# Reading a nanobody interface on ubiquitinyl hydrolase 1

The starting design is a 120-residue nanobody modelled against ubiquitinyl hydrolase 1 from Strongyloidea, possibly a single domain of it. It rests on the target's strands and neighbouring loops, using all three CDRs and part of its framework. Every structure and every shift in binding here is computed, not measured.

Target: MVVWFDGRLPVERIRFENLSAVIVNVPTCNYIPLWKGRHWYTILRQETGRFFNLDSKLNQPEEITDIVQYCRNLLSRTQDANQLFLVGKGDPSSFLHPE

Starting design: QVQLQESGGGLVQAGGSLRLSCAASGRTDGILVVAWFRQTPGKEREFVAAIQWSGDITLYADSVKGRLTISRGNAKNTVSLQMNVLKPDDTAVYYCAAIAAYEYTASLYWGQGTQVTVSS

Structure prediction before any mutation:
């Protein structure tokens, strides 16, 4: 299951332990402010619970040791309109902590 | 949308090799990552390996590192999993999965799985 995360919610609402991946959408690094390109990349969760960034712009997988802070930083840049999509098993309601 | 078809599973003796293949069709231009998972009865699907579609960056589970190799296949839009020095613990249904994104949405696609059985 894949579900869009409402970035107005605190990232702490995400149950990262129930995810298989996080799909990220960010602006393409561009030379023109009016360029509308978007860049998608995937962070995979290994069976050990460790998260690895598989962005095509990297030379190799990069471990993300604090996934909560990483996602918080992404969403704090509101002018970039960064998007997170949560990937996991079962019902999407299980990807978030109850309020 | 993306359709995935696995092939190459079967029965092999311990220490043997198999090569699994995953063929992707449909809107393959949006694929970001293809991964292999495996599942034994009564357990959750376990990550095995992943390859980043456009840059050939790979990631492996610790339990398979050095024995299994994920790569782009010989045919267009295929991914291979070369499995060497197989152990009985590698017995599972192996699933191909793809993460793809288009415009403002992303999706996860699964193949139907291929059985790998490693006899002692």
């Amino acid at each position: 299951m894949v579900v869009w995360f409402d970035g107005r919610l605190p990232v702490e609402r995400i149950r990262f332990e129930n995810l298989s991946a996080v799909i990220v959408n960010v602006p393409t690094c561009n030379y023109i402010p009016l360029w509308k390109g978007r860049h998608w990349y995937t962070i995979l969760r290994q069976e050990t619970g460790r998260f690895f960034n598989l962005d095509s712009k990297l030379n190799q997988p990069e471990e993300i040791t604090d996934i909560v802070q990483y996602c918080r930083n992404l969403l704090s840049r509101t002018q970039d309109a960064n998007q997170l999509f949560l990937v996991g098993k079962g019902d999407p309601s299980s990807f978030l902590h109850p309020e | 949308q993306v359709q995935l078809q696995e092939s190459g599973g079967g029965l092999v003796q311990a220490g043997g090799s198999l090569r699994l293949s995953c063929a992707a069709s449909g809107r393959t231009d949006g694929i970001l990552v293809v991964a292999w998972f495996r599942q034994t009865p009564g357990k959750e699907r376990e990550f095995v390996a992943a390859i980043q579609w456009s840059g050939d960056i790979t990631l492996y589970a610790d339990s398979v590192k050095g024995r299994l190799t994920i790569s782009r296949g010989n045919a267009k839009n295929t991914v291979s999993l070369q499995m060497n020095v197989l152990k009985p613990d590698d017995t599972a249904v192996y699933y191909c999965a793809a993460i793809a994104a288009y415009e403002y949405t992303a999706s996860l696609y699964w193949g139907q799985g291929t059985q790998v059985t490693v006899s002692s």

Numbering runs sequentially along each chain, not by an antibody scheme. In CDR1, Leu32 and Val33 lie against target Trp40 and Thr42. CDR2 covers target Leu44, Phe52 and the loop from Ser56 to Pro61, while CDR3 meets target Ile23, Trp40 and Phe85. The framework reaches target Gln46, and its Glu44 forms a salt bridge with target Lys89.

Each mutant is built from, and compared with, the incumbent: the best design so far.

## I99L, Y104R and A106G

How do I99L, Y104R and A106G affect the favourability of binding?

Prediction: it drops sharply.

In the incumbent's CDR3, Ile99 rests on target Ile23, Ala106 fits against Ile23, Trp40 and Phe85, and Tyr104 grazes those two rings. The mutant has no reliable pose. Glycine removes a methyl group and loosens the backbone, a plausible cost, but any of the three changes could be responsible.

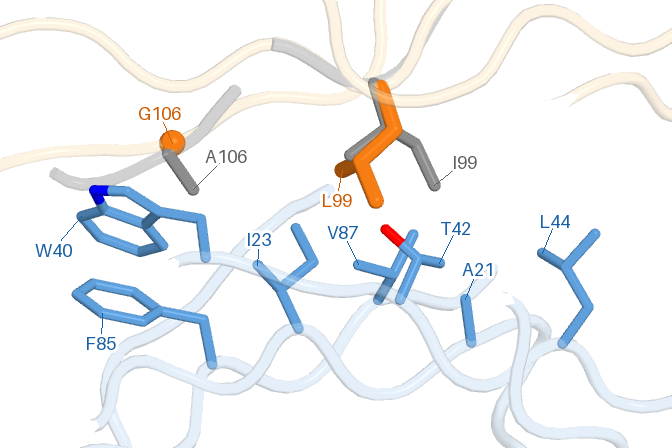
A106G and I99L on the incumbent's pose near target Ile23, Trp40 and Phe85, with old side chains gray, new ones orange and target residues blue. Only one of the repeated predictions is pictured each time, with dashes for its possible hydrogen bonds; the text counts only contacts that most of the models share.

## L32I, T58N and L108P

If we swap in L32I, T58N and L108P, does the binder hold on differently?

Prediction: yes, it loses much of its hold.

Binder Leu32 leans on target Trp40, Thr58 skims Pro61, and Leu108 brushes Met1, Val2 and Val87. No convincing placement survives. Proline may distort the end of CDR3, though its effect is not isolated.

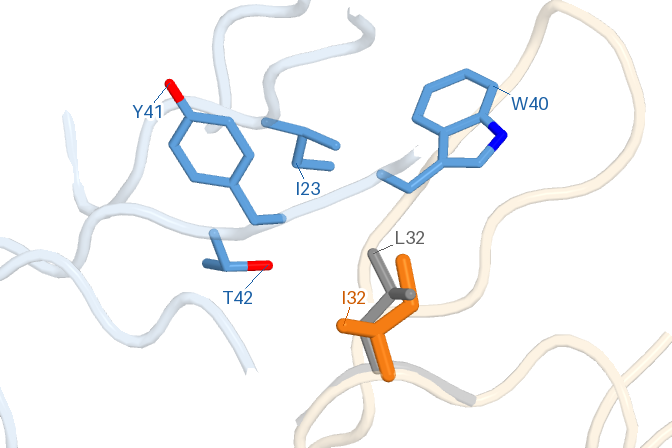
L32I on the incumbent's pose, beside target Trp40 and Tyr41.

## S54H, E103T and L108F

True or false: the S54H, E103T, L108F mutant binds less tightly than the incumbent.

Prediction: true, far less tightly.

All three original residues make only glancing contact: Ser54 with target Ser56, Glu103 with Asn25 and Trp40, and Leu108 with Met1, Val2 and Val87. Two gain rings and one loses its charge, and the pose becomes uncertain. Such light contacts do not explain the loss.

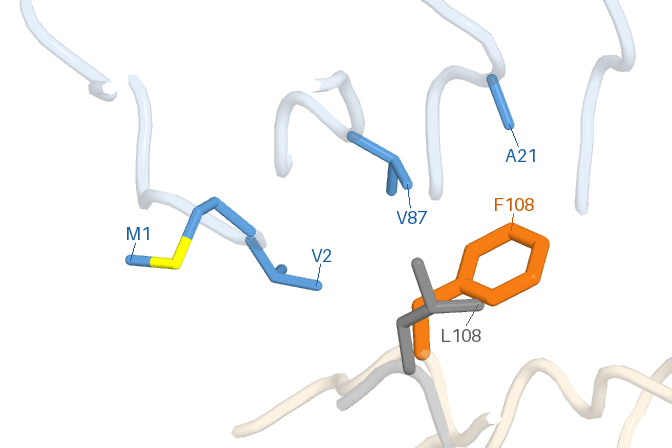
L108F on the incumbent's pose, near target Met1, Val2 and Val87.

## S54R

Does S54R cost us anything in binding?

Prediction: yes, a great deal.

This one change in CDR2 leaves no dependable pose. Binder Ser54 only grazes target Ser56, so perhaps the spot lacks room for a long, charged side chain. Crowding would also fit the histidine mutant.

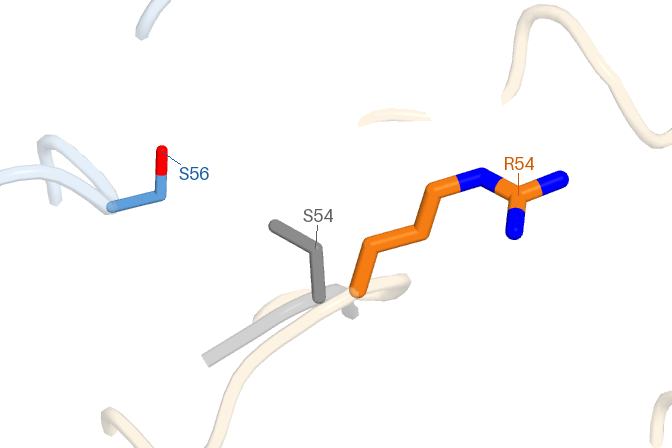
S54R beside target Ser56.

## L32T, T58F and T105L

Evaluate L32T, T58F and T105L: better binder, worse or equivalent?

Prediction: a much worse binder.

Threonine offers target Trp40 less nonpolar surface than Leu32 does. The other changes enlarge residues that merely skirt the target, Thr58 at Pro61 and Thr105 at Trp40 and Phe85. The mutant finds no clear placement.

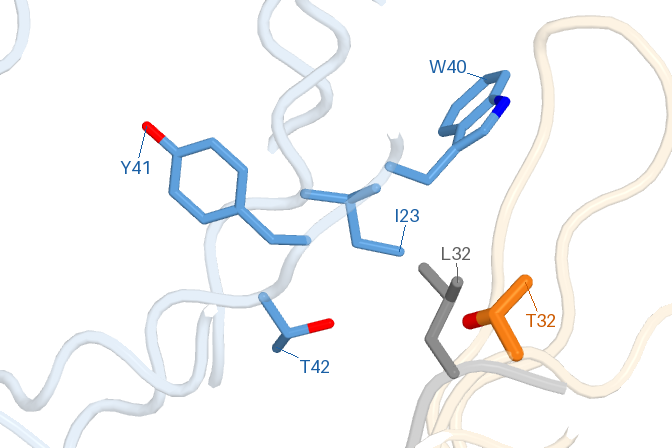
L32T near target Ile23 and Trp40.

## L32T, T58W and T105R

Do L32T, T58W and T105R undermine what the incumbent does well?

Prediction: yes, severely.

The same three positions again yield no trustworthy pose. The shared Thr32 suggests that target Trp40 needs a more hydrophobic partner, but both mutants also add bulk at binder positions 58 and 105.

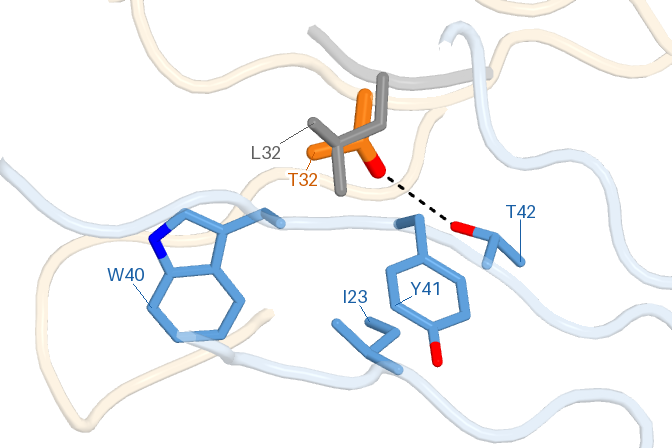
L32T with target Trp40, Tyr41 and Thr42.

## I57V, Y104P and T105E

What do I57V, Y104P and T105E do to the favourability of binding?

Prediction: it goes up.

In CDR2, the shorter Val57 keeps target Gln60 and Pro61, trading Leu58 and Asn59 for Leu54. Pro104 and Glu105 remain peripheral, but their neighbour Glu103 gains a hydrogen bond to target Asn25 and packing against Arg38. Proline may stiffen CDR3 in a useful shape. All three changes enter the incumbent.

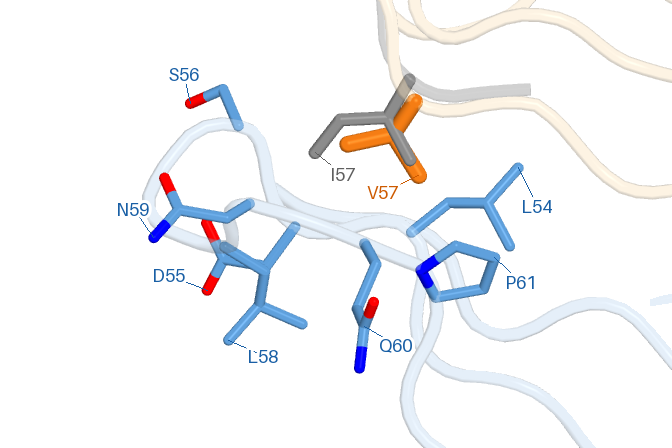
I57V among target Leu54, Leu58, Gln60 and Pro61.

## L32I, P104D and E105K

With L32I, P104D and E105K swapped in, is the binder's grip any different?

Prediction: yes, it weakens.

Ile32 touches target Tyr41 as well as Trp40, and CDR2 gains hydrogen bonds to target Thr42 and Ser56. Asp104 and Lys105 stay marginal, however, and binder Glu103 loses Asn25 and Arg38. That loss may outweigh the gains, as expected if proline positions Glu103.

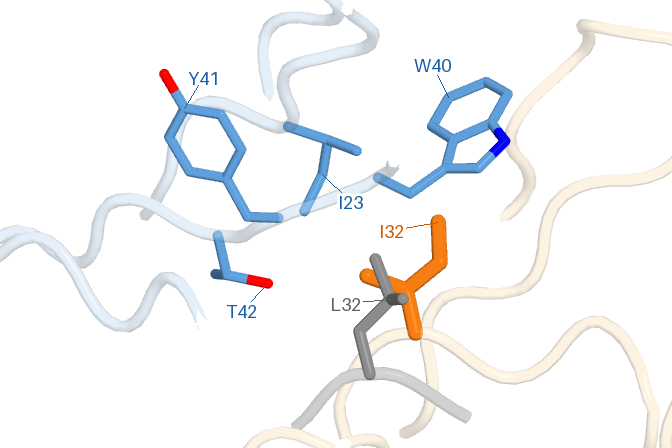
L32I next to target Trp40 and Tyr41.

## D56N

True or false: the D56N mutant binds less tightly than the incumbent.

Prediction: false; it binds more tightly.

Neither aspartate nor asparagine at this CDR2 position steadily touches the target, so contacts do not explain the gain. Removing a negative charge while keeping the shape may help. Asn56 joins the incumbent.

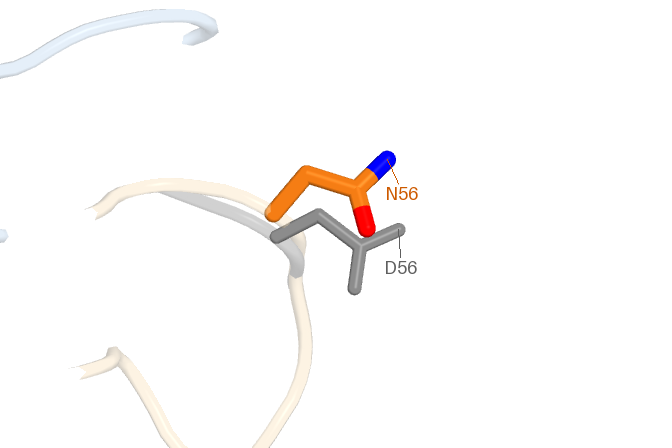
D56N, with no target residue close enough to draw.

## V33I, E103V and E105D

Do V33I, E103V and E105D cost us any binding?

Prediction: yes, the loss is large.

Binder Glu103 now hydrogen-bonds to target Asn25 and Trp40, which a valine side chain cannot do. Ile33 may also crowd Val33's seat on target Thr42 and Leu54, while Asp105 shortens a peripheral residue. The mutant has no settled pose, and no single cause is established.

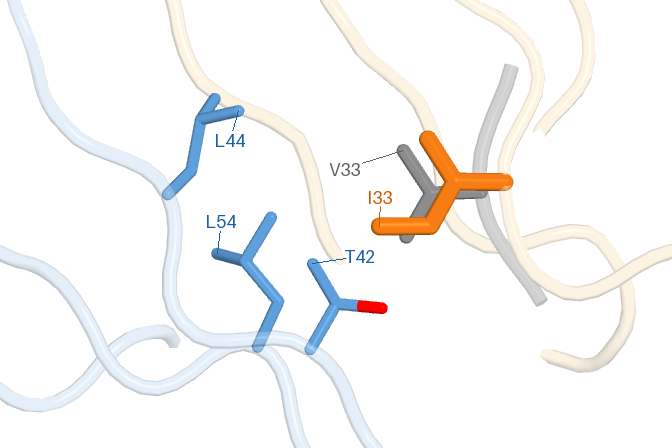
V33I near target Thr42, Leu44 and Leu54.

## Q52N, T58F and E105A

Evaluate Q52N, T58F and E105A: better, worse or equivalent?

Prediction: a better binder.

Binder Gln52 hydrogen-bonds to the backbone of target Leu54 and Asp55 and rests on Ser56; Asn52 keeps only the Leu54 bond. Meanwhile, binder Asn56 gains backbone partners in target Ser56 and Leu58, and Val57 reaches Leu58. Phe58 and Ala105 hardly touch the target, so the shorter Asn52 may let CDR2 settle closer. This mutant becomes the incumbent.

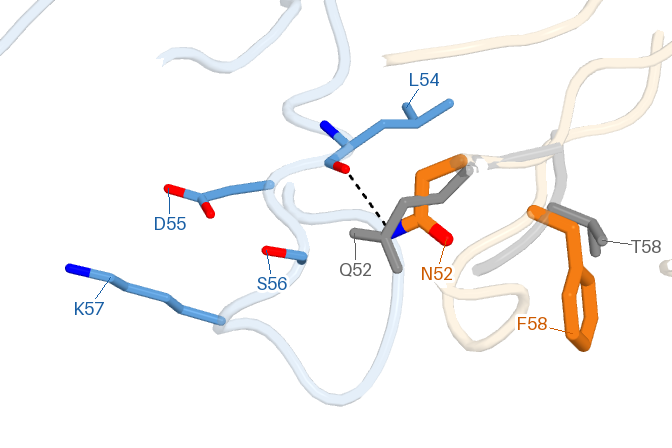
Q52N and T58F, with target Leu54, Asp55 and Ser56.

## S54R, N56D and A105G

Do S54R, N56D and A105G undermine the incumbent's hold?

Prediction: yes, badly.

No credible pose emerges. Arg54 was already damaging alone, and aspartate lacks the amide donor that binder Asn56 can offer the backbone of target Ser56 and Leu58. The cost of Gly105, at the interface's edge, cannot be separated out.

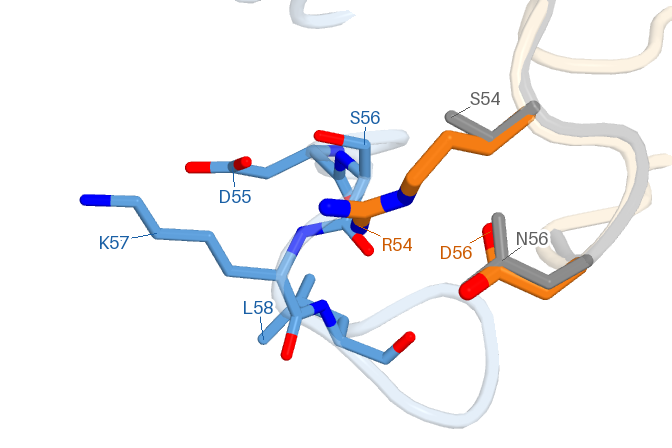
N56D and S54R on the incumbent's pose, near target Ser56 and Leu58.

## F58T, I99F and A105E

How does the favourability of binding respond to F58T, I99F and A105E?

Prediction: it rises.

Binder Ile99 packs only against target Ile23, whereas Phe99 spans Ala21, Ile23, Thr42, Leu44 and Val87. A broad ring suits this largely nonpolar patch and is the likeliest source of the gain, though it is not tested alone. Thr58 and Glu105 return with only slight contact. All three carry forward.

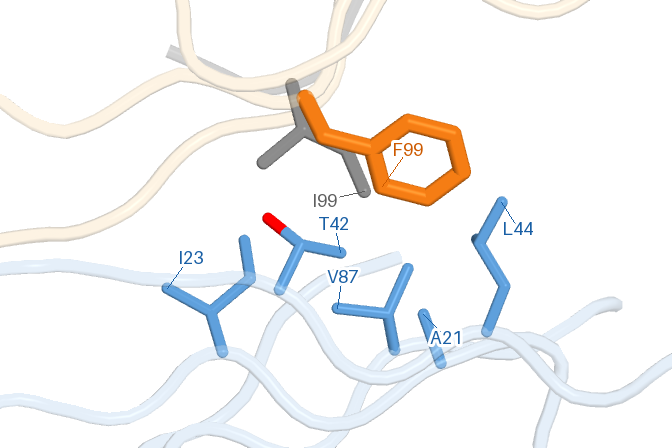
I99F among target Ala21, Ile23, Thr42, Leu44 and Val87.

## N52V, L59N and P104L

If we swap in N52V, L59N and P104L, does the hold change?

Prediction: yes, it weakens greatly.

Val52 cannot supply a side-chain hydrogen bond to target Leu54. Polar Asn59 replaces a leucine nestled among target Leu44, Phe52, Leu54 and Pro61, and Leu104 removes proline's constraint. Each could contribute to the lack of a well-defined pose.

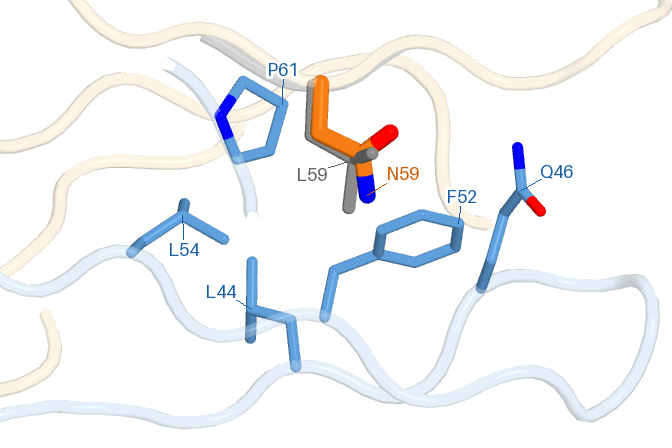
L59N on the incumbent's pose, among target Leu44, Phe52, Leu54 and Pro61.

## E105T

True or false: the E105T mutant binds less tightly than the incumbent.

Prediction: false; binding is roughly equal.

Glutamate and threonine both just brush target Trp40 and Phe85, so the charge seems unimportant here. The incumbent keeps Glu105.

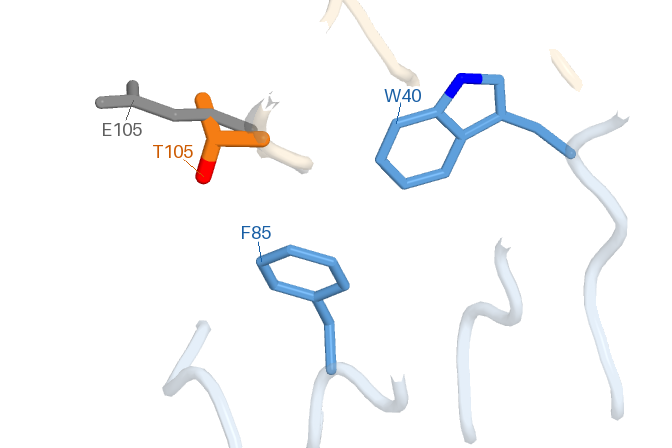
E105T beside target Trp40 and Phe85.

## P104V

Does P104V cost us anything in binding?

Prediction: yes, binding weakens.

Valine grazes target Trp40 and Phe85 just as proline does, yet binder Glu103 loses its hydrogen bonds to Asn25 and Trp40. This lone change supports the idea that proline works by holding its neighbour in place. Pro104 stays.

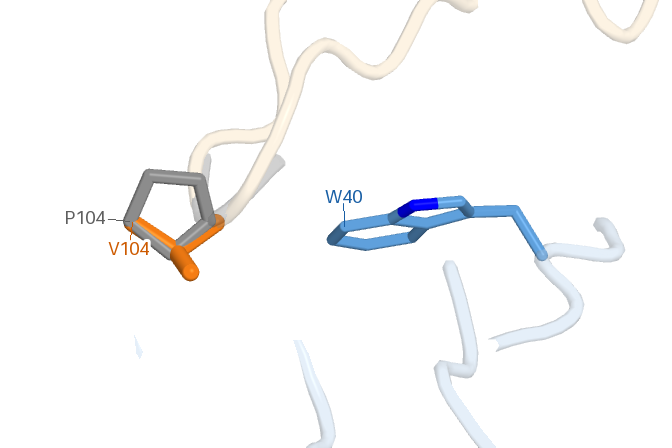
P104V near target Trp40.

## What this target wants

The best design is the mutant made by F58T, I99F and A105E. Relative to the start it carries Q52N, D56N, I57V, I99F, Y104P and T105E, and it is predicted to bind far better, with a confidently modelled interface.

Final design: QVQLQESGGGLVQAGGSLRLSCAASGRTDGILVVAWFRQTPGKEREFVAAINWSGNVTLYADSVKGRLTISRGNAKNTVSLQMNVLKPDDTAVYYCAAFAAYEPEASLYWGQGTQVTVSS

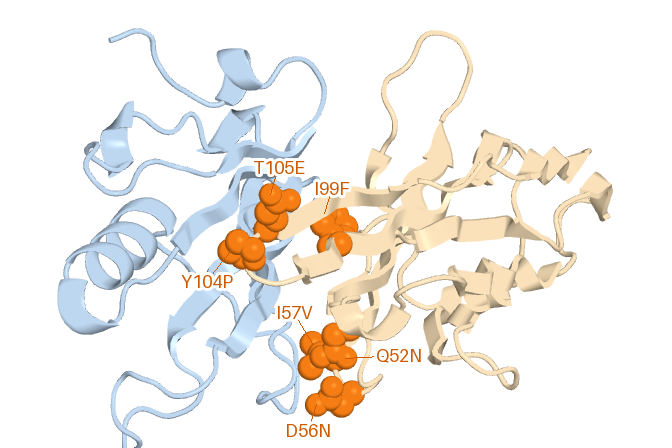
The final complex, with the target pale blue, the binder pale orange and side chains that differ from the start as orange spheres.

The predictions favour hydrophobic cover for the target's strands: binder Phe99 on the patch around Ile23, Leu32 on Trp40, Val33 on Thr42, Leu59 on Leu44 and Phe52, and small Ala106 against Ile23 and Phe85. Along the target loop from Leu54 to Pro61, they favour compact Val57 and short, neutral amides at binder positions 52 and 56 that bond to the backbone.

They also favour Glu103 facing target Asn25, Arg38 and Trp40, with Pro104 beside it. The framework retains its contacts with target Gln46 and Lys89, though these go untested. Binder positions 58 and 105 accept some variety.

The clearest things to avoid are arginine at binder position 54, aspartate at 56 and losing proline at 104. Polar residues at 32 or 59 and removal of Glu103 also look unfavourable, on the weaker evidence of combined changes.